# Side-chain replacements in a minibinder against integration host factor subunit alpha

The target is integration host factor subunit alpha from Desulfobulbaceae bacterium A2, a member of a family of DNA-bending proteins. The site combines a largely hydrophobic surface, formed by helices and strands, with an exposed strand edge flanked by basic residues.

Target sequence: MNKSDLVNVIAETTGLPMDAAQHGVEGLFNAMAEAMEAGERVTLANFGSFRVVRRGRRVGRNLHTGEPVPIPPRRVVKFIASRGLTQKMGARPAEGIAA

Starting 84-residue minibinder: SLFSASNKKMLPIVAAALDELMEKKGISPEEVALSFSEMVMDEVERVAGPEDGEYVVVVVFGGDDEDEDEEEEEEVVVVRRRRQ

Co-folded model of the target and the binder:
């Protein structure tokens, strides 16, 4: 799924021209990003909520040498799935993906 | 303009569209959640400035939005980089 798929569905469901639907989506993403950077949580009903959390400086471990590796502080986009969305996913972690 | 003043009205519209993608397009809920979260992350990164490199998307199941005060890290499922 990509941004064009999202914009297309919005245009179809709202009756907006594609141009207006795209502008609305981009405006929403910008507003969400600014709110989240300011420490606000953004909630999409029946889907989930987003926050930016600050991950403090941590010390990881090199798997080959066992030596400590510094992990620099960074921001993390945290998405918490709603109960309804979690039920659609089968209520299991997606642990089989890349990690 | 009215759309600019009504950005928050887009939230339910987008939520309904995401549901439509799952229901009509048959896109798995997992794929929709990950893809949309990546789009949000891309915009957050753009707003935050020139910190390129690796991104971290954290998807949490079973945790409600009510435990945001606790900042629990242990319900983190999958930290996945897209590139670089």

All structures here are models, and every binding effect is a prediction derived from them rather than a measurement. Each round modifies the baseline, the best design so far. Replacements are always in the binder.

## D19E+F36S+V44I+E73I

Binding is expected to decrease sharply with D19E+F36S+V44I+E73I. The variant cannot be placed reliably, so only its former contacts are known. Binder F36, in helix 2, lies against target L6, F29, L44, F47 and F50, and serine would plausibly leave a cavity there. The other replacements also alter a packing residue and salt-bridging residues, so the cause remains uncertain.

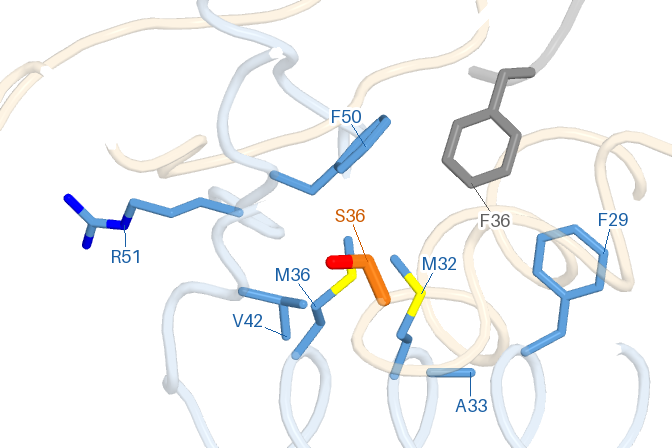
F36S overlaid on the earlier pose near target F29, M32 and F50, with the old side chain gray, the new one orange and target residues blue. Here and below, any dashes link polar atoms that lie close in one sampled model; a bond that most other predictions lack is treated as absent in the text.

## L21M+Y55E+V57L+E75N

With L21M+Y55E+V57L+E75N, predicted binding goes up. In binder strand 1, E55 forms a salt bridge with target R75 where tyrosine had no lasting contact, and L57 packs against target V77, which valine only grazed. Binder M21 keeps leucine's partners, target M1, D5, L6 and V9, while N75 remains unengaged. Better charge and shape matching along the strand may explain the gain. This variant becomes the baseline.

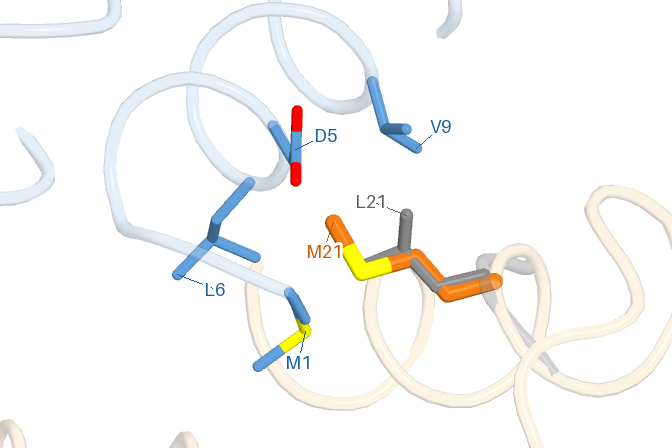
L21M beside target M1, D5, L6 and V9.

## G63L+E68Y

G63L+E68Y is predicted to leave binding about unchanged. Both positions lie in a binder loop, where L63 only brushes target A81 and Y68 only brushes target K78. The added bulk apparently finds little to pack against, and the baseline stays.

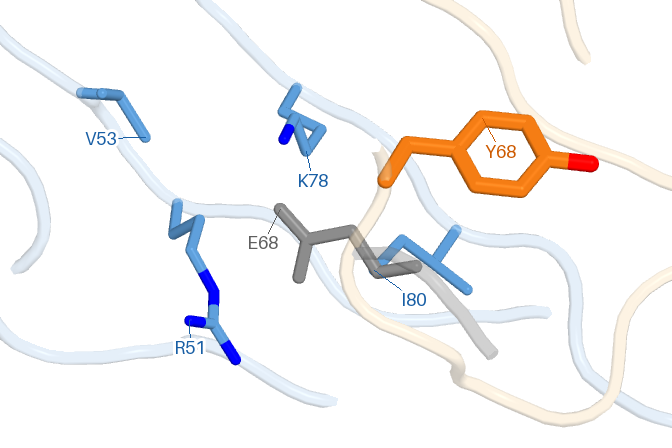
E68Y near target R51, V53, K78 and I80.

## F3W+V60I

For F3W+V60I, binding is expected to stay level with the baseline. Binder W3 keeps phenylalanine's contacts with target A31, M32, A35 and V42 and also reaches L28. Binder I60 retains the backbone hydrogen bonds to target F79 and A81. Neither enlargement is carried forward.

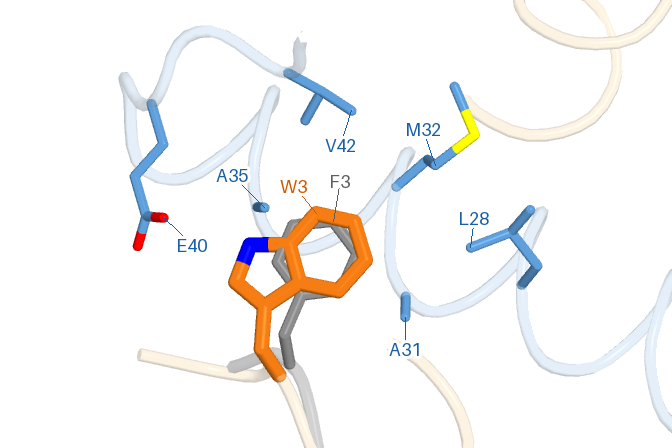
F3W among target L28, A31, M32, A35 and V42.

## E23P+V44P

Modeled binding falls steeply with E23P+V44P. The binder loses its salt bridge from position 23 to target K88 and its packing from position 44 against target A33, E37 and V52, and the pose shifts. Both positions are helical, and proline lacks the amide hydrogen that helices need, so backbone distortion is a likely contributor.

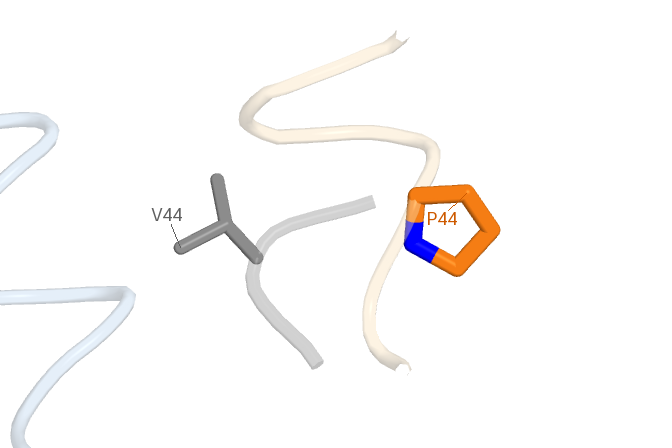
V44P, with the old binder overlaid on the new pose and no target residue close enough to draw.

## V32I+R46I+E68V+R80M

Against the baseline, V32I+R46I+E68V+R80M is predicted to give a much poorer binder. No dependable pose emerges. Of these binder residues, only V32 was packed firmly, against target M1 and F47. Isoleucine may crowd that space, but effects of the other replacements on the binder's fold cannot be excluded.

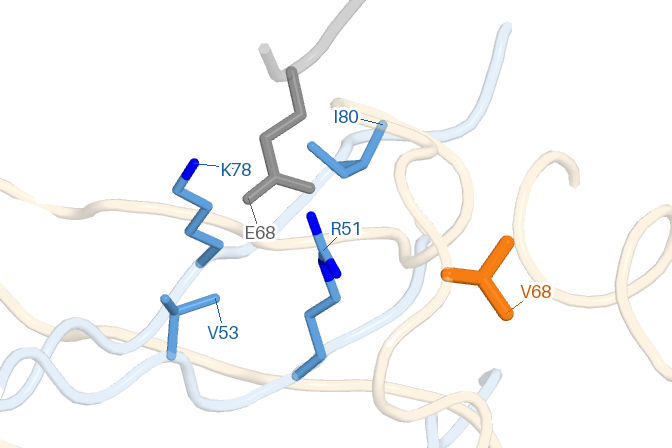
E68V overlaid on the earlier pose near target R51, K78 and I80.

## A15M+V60N

Binding is expected to increase with A15M+V60N. In binder helix 1, M15 keeps alanine's contact with target L44 and extends to F47. Binder N60 preserves the strand pairing with target F79 and A81, and neighboring binder F61 gains a backbone hydrogen bond to target T86. Methionine plausibly fills spare hydrophobic space, although its effect is not separated from that of asparagine. Both enter the baseline.

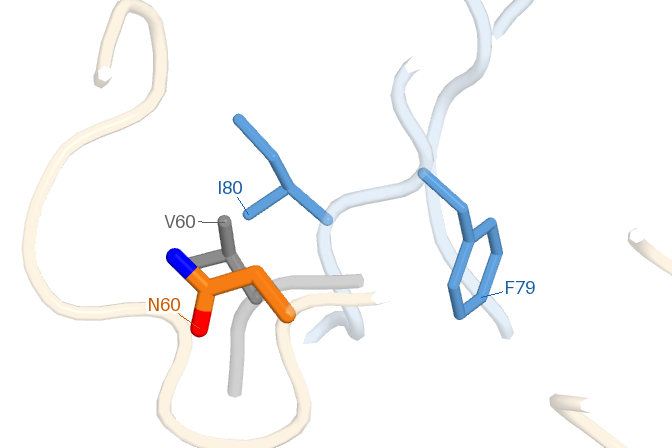
V60N beside target F79 and I80.

## E43D+L57E

With E43D+L57E, predicted binding drops substantially. The shorter binder D43 gains a salt bridge to target K3 but loses glutamate's hydrogen bond to target N30 and its packing against A33. Binder E57 makes backbone hydrogen bonds to the target strand but gives up leucine's packing against target V77. The new polar contacts appear not to compensate.

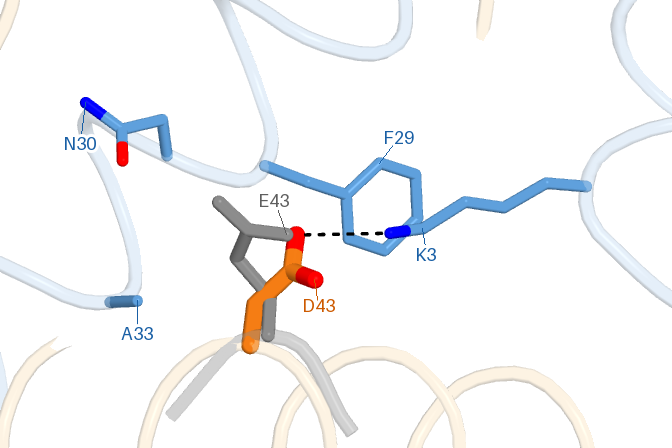
E43D near target K3, F29, N30 and A33.

## E30R+D64E

E30R+D64E is predicted to bind about as well as the baseline, which is retained. Binder R30, in helix 2, loosens the contact with target M89, and loop position 64 stays unengaged. The charge at position 30 seems to matter little.

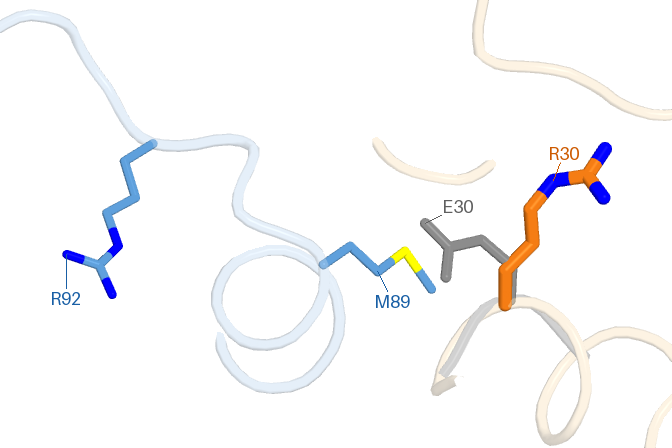
E30R near target M89 and R92.

## E70D+E74P

Binding is expected to hold steady with E70D+E74P. Neither binder loop position has a persistent target contact before or after. Proline is tolerated here, presumably because there is no helix to disrupt. The baseline stays.

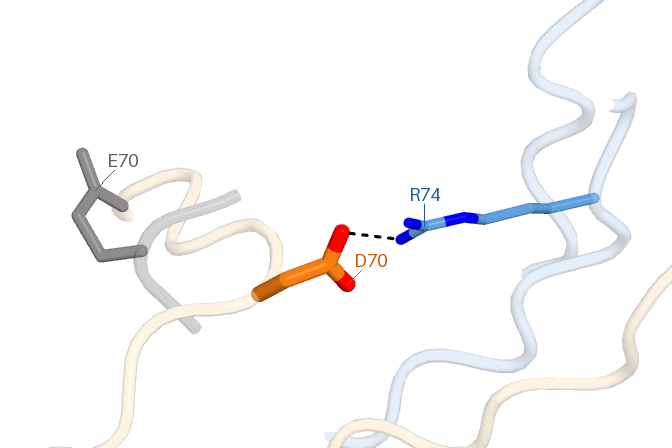
E70D near target R74, with the old binder overlaid on the new pose.

## A33M+V40I+V44L+R46N

Modeled binding goes down with A33M+V40I+V44L+R46N, all in helix 2. Binder M33 gains packing against target F79, L85 and M89, and I40 adds target M32. However, binder L44 loses target M36, R75 and V77 while gaining E37, and N46 has no stable partner. Binder M15 and V32 also lose target F47, suggesting that the combined bulk disturbs the fit.

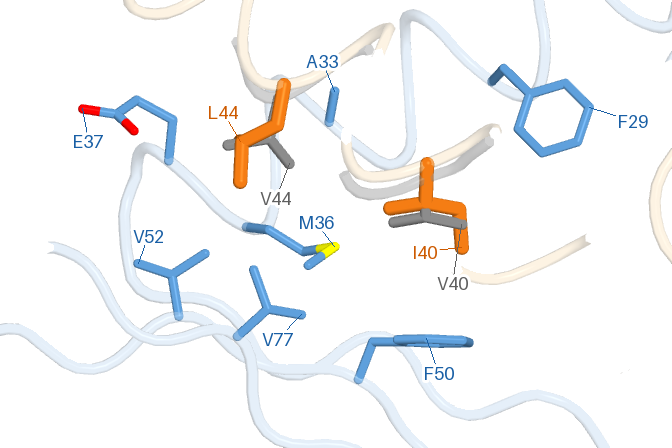
V44L and V40I among target F29, A33, M36, F50, V52 and V77.

## L18I+P29D+E30M+D65I

L18I+P29D+E30M+D65I is predicted to leave affinity roughly where it is. Binder I18 keeps target F47 and exchanges M1 for L6. Binder D29 adds packing against target L85 and a hydrogen bond to the M89 backbone, whereas binder M30 and I65 make no lasting contact. Gains and losses may cancel, and none of these replacements is kept.

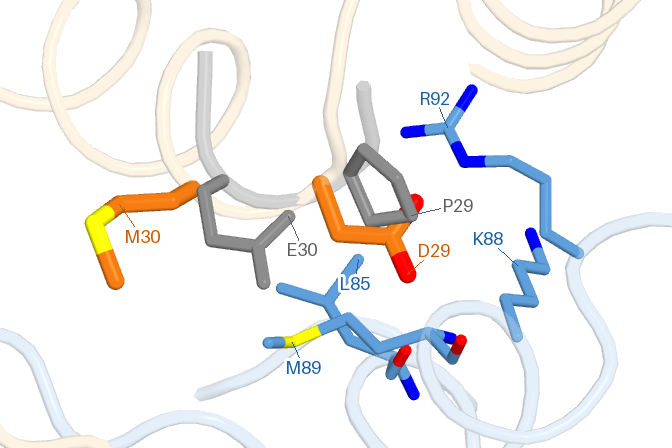
P29D and E30M near target L85, K88, M89 and R92.

## L18F+A48Y+V58L+V77M

Binding is expected to decrease with L18F+A48Y+V58L+V77M. Binder F18 adds target L6, L58 adds target K78, and M77 stays unengaged. Binder Y48 reaches target V52 and R75 and hydrogen-bonds to the M36 and E37 backbone. Meanwhile, binder V40 and V44 both lose target M36, so the larger side chains may be displacing existing packing.

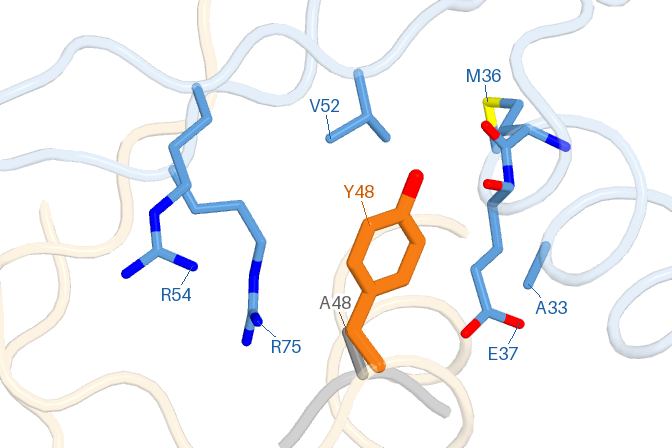
A48Y near target M36, E37, V52 and R75.

## M10L+P29Q+S37W+F61R

With M10L+P29Q+S37W+F61R, predicted binding falls markedly. Binder R61 loses phenylalanine's packing against target M89 and the backbone hydrogen bond to T86, while Q29 only skims those residues. Binder L10 trades target I10 for L28. Binder W37 still meets target F50, but binder V40 no longer does. Lost packing around target M89 and crowding by tryptophan are both plausible causes.

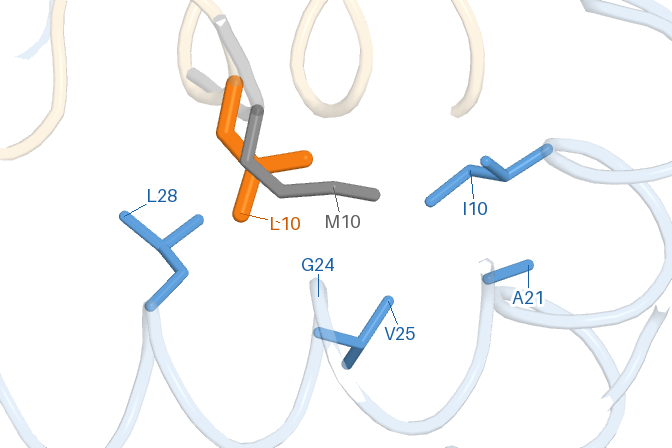
M10L among target I10, G24, V25 and L28.

## E30R+E70D

Against the baseline, E30R+E70D is predicted to give an equivalent binder. Binder R30 again loosens the contact with target M89, and D70 now forms a salt bridge with target K78. That bridge is absent with E70D+E74P, suggesting a weak, variable interaction. The baseline is retained.

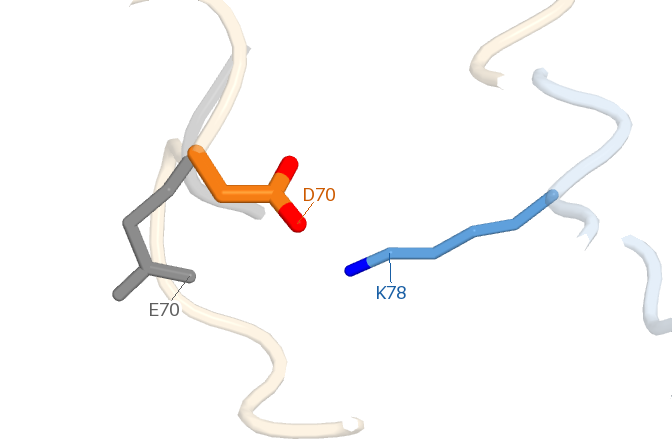
E70D beside target K78.

## S37A+A48M

Binding is expected to remain level with S37A+A48M. Binder A37 packs against target F50 as serine did, so the hydroxyl seems dispensable. Binder M48 extends beyond target E37 to V52, R54 and R75, but binder V44 loses target M36, possibly offsetting this. Neither replacement is adopted.

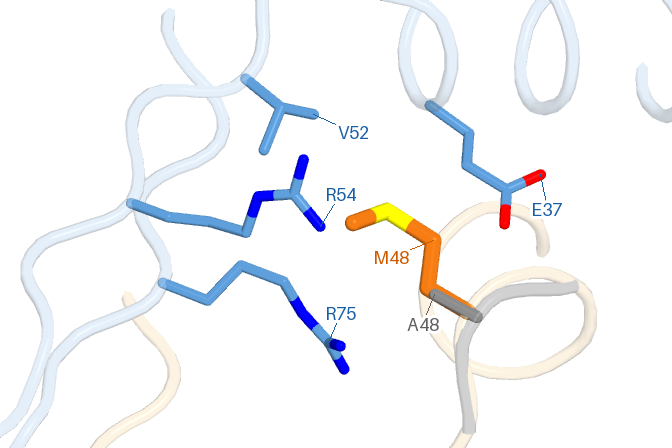
A48M near target E37, V52, R54 and R75.

## L2I+K25E+V32F+G63K

Modeled binding declines with L2I+K25E+V32F+G63K. Binder E25 loses lysine's salt bridge to target E12, as expected for like charges. Binder F32 still meets target M1 and F47, but binder L18 and E31 lose their contacts with target M1, perhaps through crowding. Binder I2 exchanges target A31 for A35, and K63 finds no partner. No single cause can be assigned.

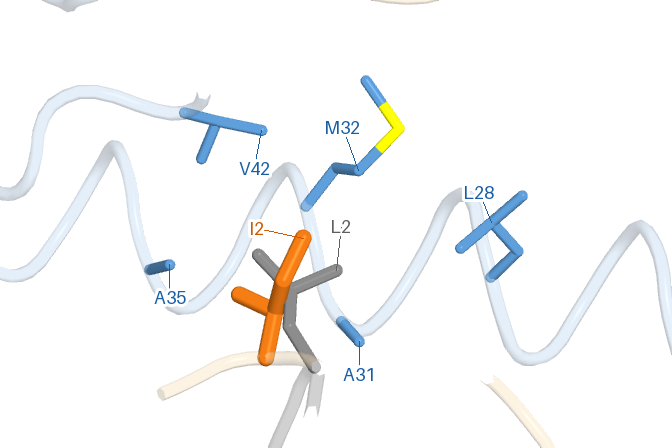
L2I among target A31, M32, A35 and V42.

## A48M+E51A

A48M+E51A is predicted to leave binding essentially unchanged. Binder M48 again reaches target V52 and R75, while loop residue A51 gives up glutamate's salt bridges to target R54 and R75. Either those bridges contribute little or the added packing compensates. The baseline stays.

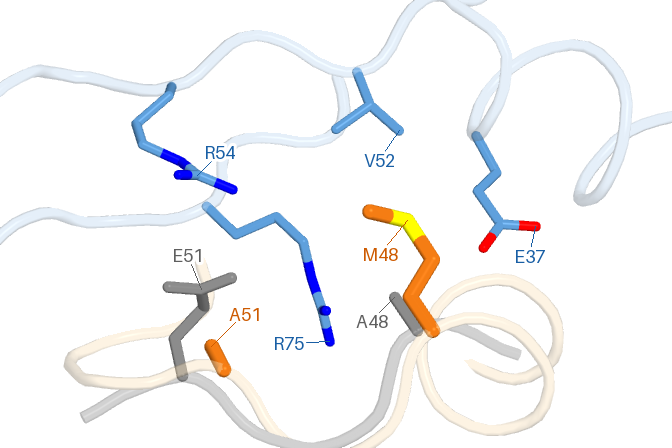
A48M and E51A near target E37, V52, R54 and R75.

## Final design

The best design carries A15M+L21M+Y55E+V57L+V60N+E75N. It is predicted to bind better than the starting design, and its interface is modeled with confidence.

Final sequence: SLFSASNKKMLPIVMAALDEMMEKKGISPEEVALSFSEMVMDEVERVAGPEDGEEVLVVNFGGDDEDEDEEEEENVVVVRRRRQ

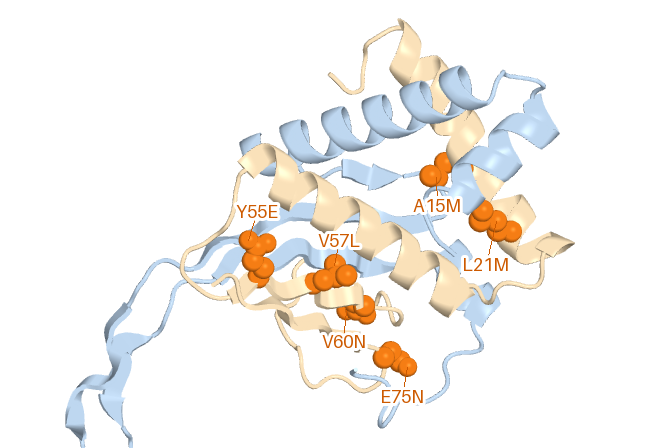
The final complex, with the target pale blue, the binder pale orange and side chains that differ from the start as orange spheres.

## What the target wants from a binder

The predictions favor closely fitted hydrophobic side chains on both binder helices, although the grouped replacements leave individual contributions uncertain. In helix 1, binder M15, L18 and M21 cover target M1, L6, V9, L44 and F47. In helix 2, they favor aromatic F36 against target F29, F47 and F50, with compact valines at binder positions 32, 40 and 44.

Along the target's R75–A81 strand, the models favor backbone pairing, an acidic binder residue 55 facing target R75, and a nonpolar residue 57 against target V77. Binder position 60 pairs through its backbone and accepts valine, isoleucine or asparagine. Also worth retaining are binder F61 against target M89, E43 reaching target N30, and the complementary charges of binder D19 and K25 opposite target K88 and E12.

The predictions argue against proline within the helices, polar replacements at hydrophobic contacts, and enlarging several packed residues at once. Extra contacts from binder positions 3, 48 and 70 bring no clear predicted benefit.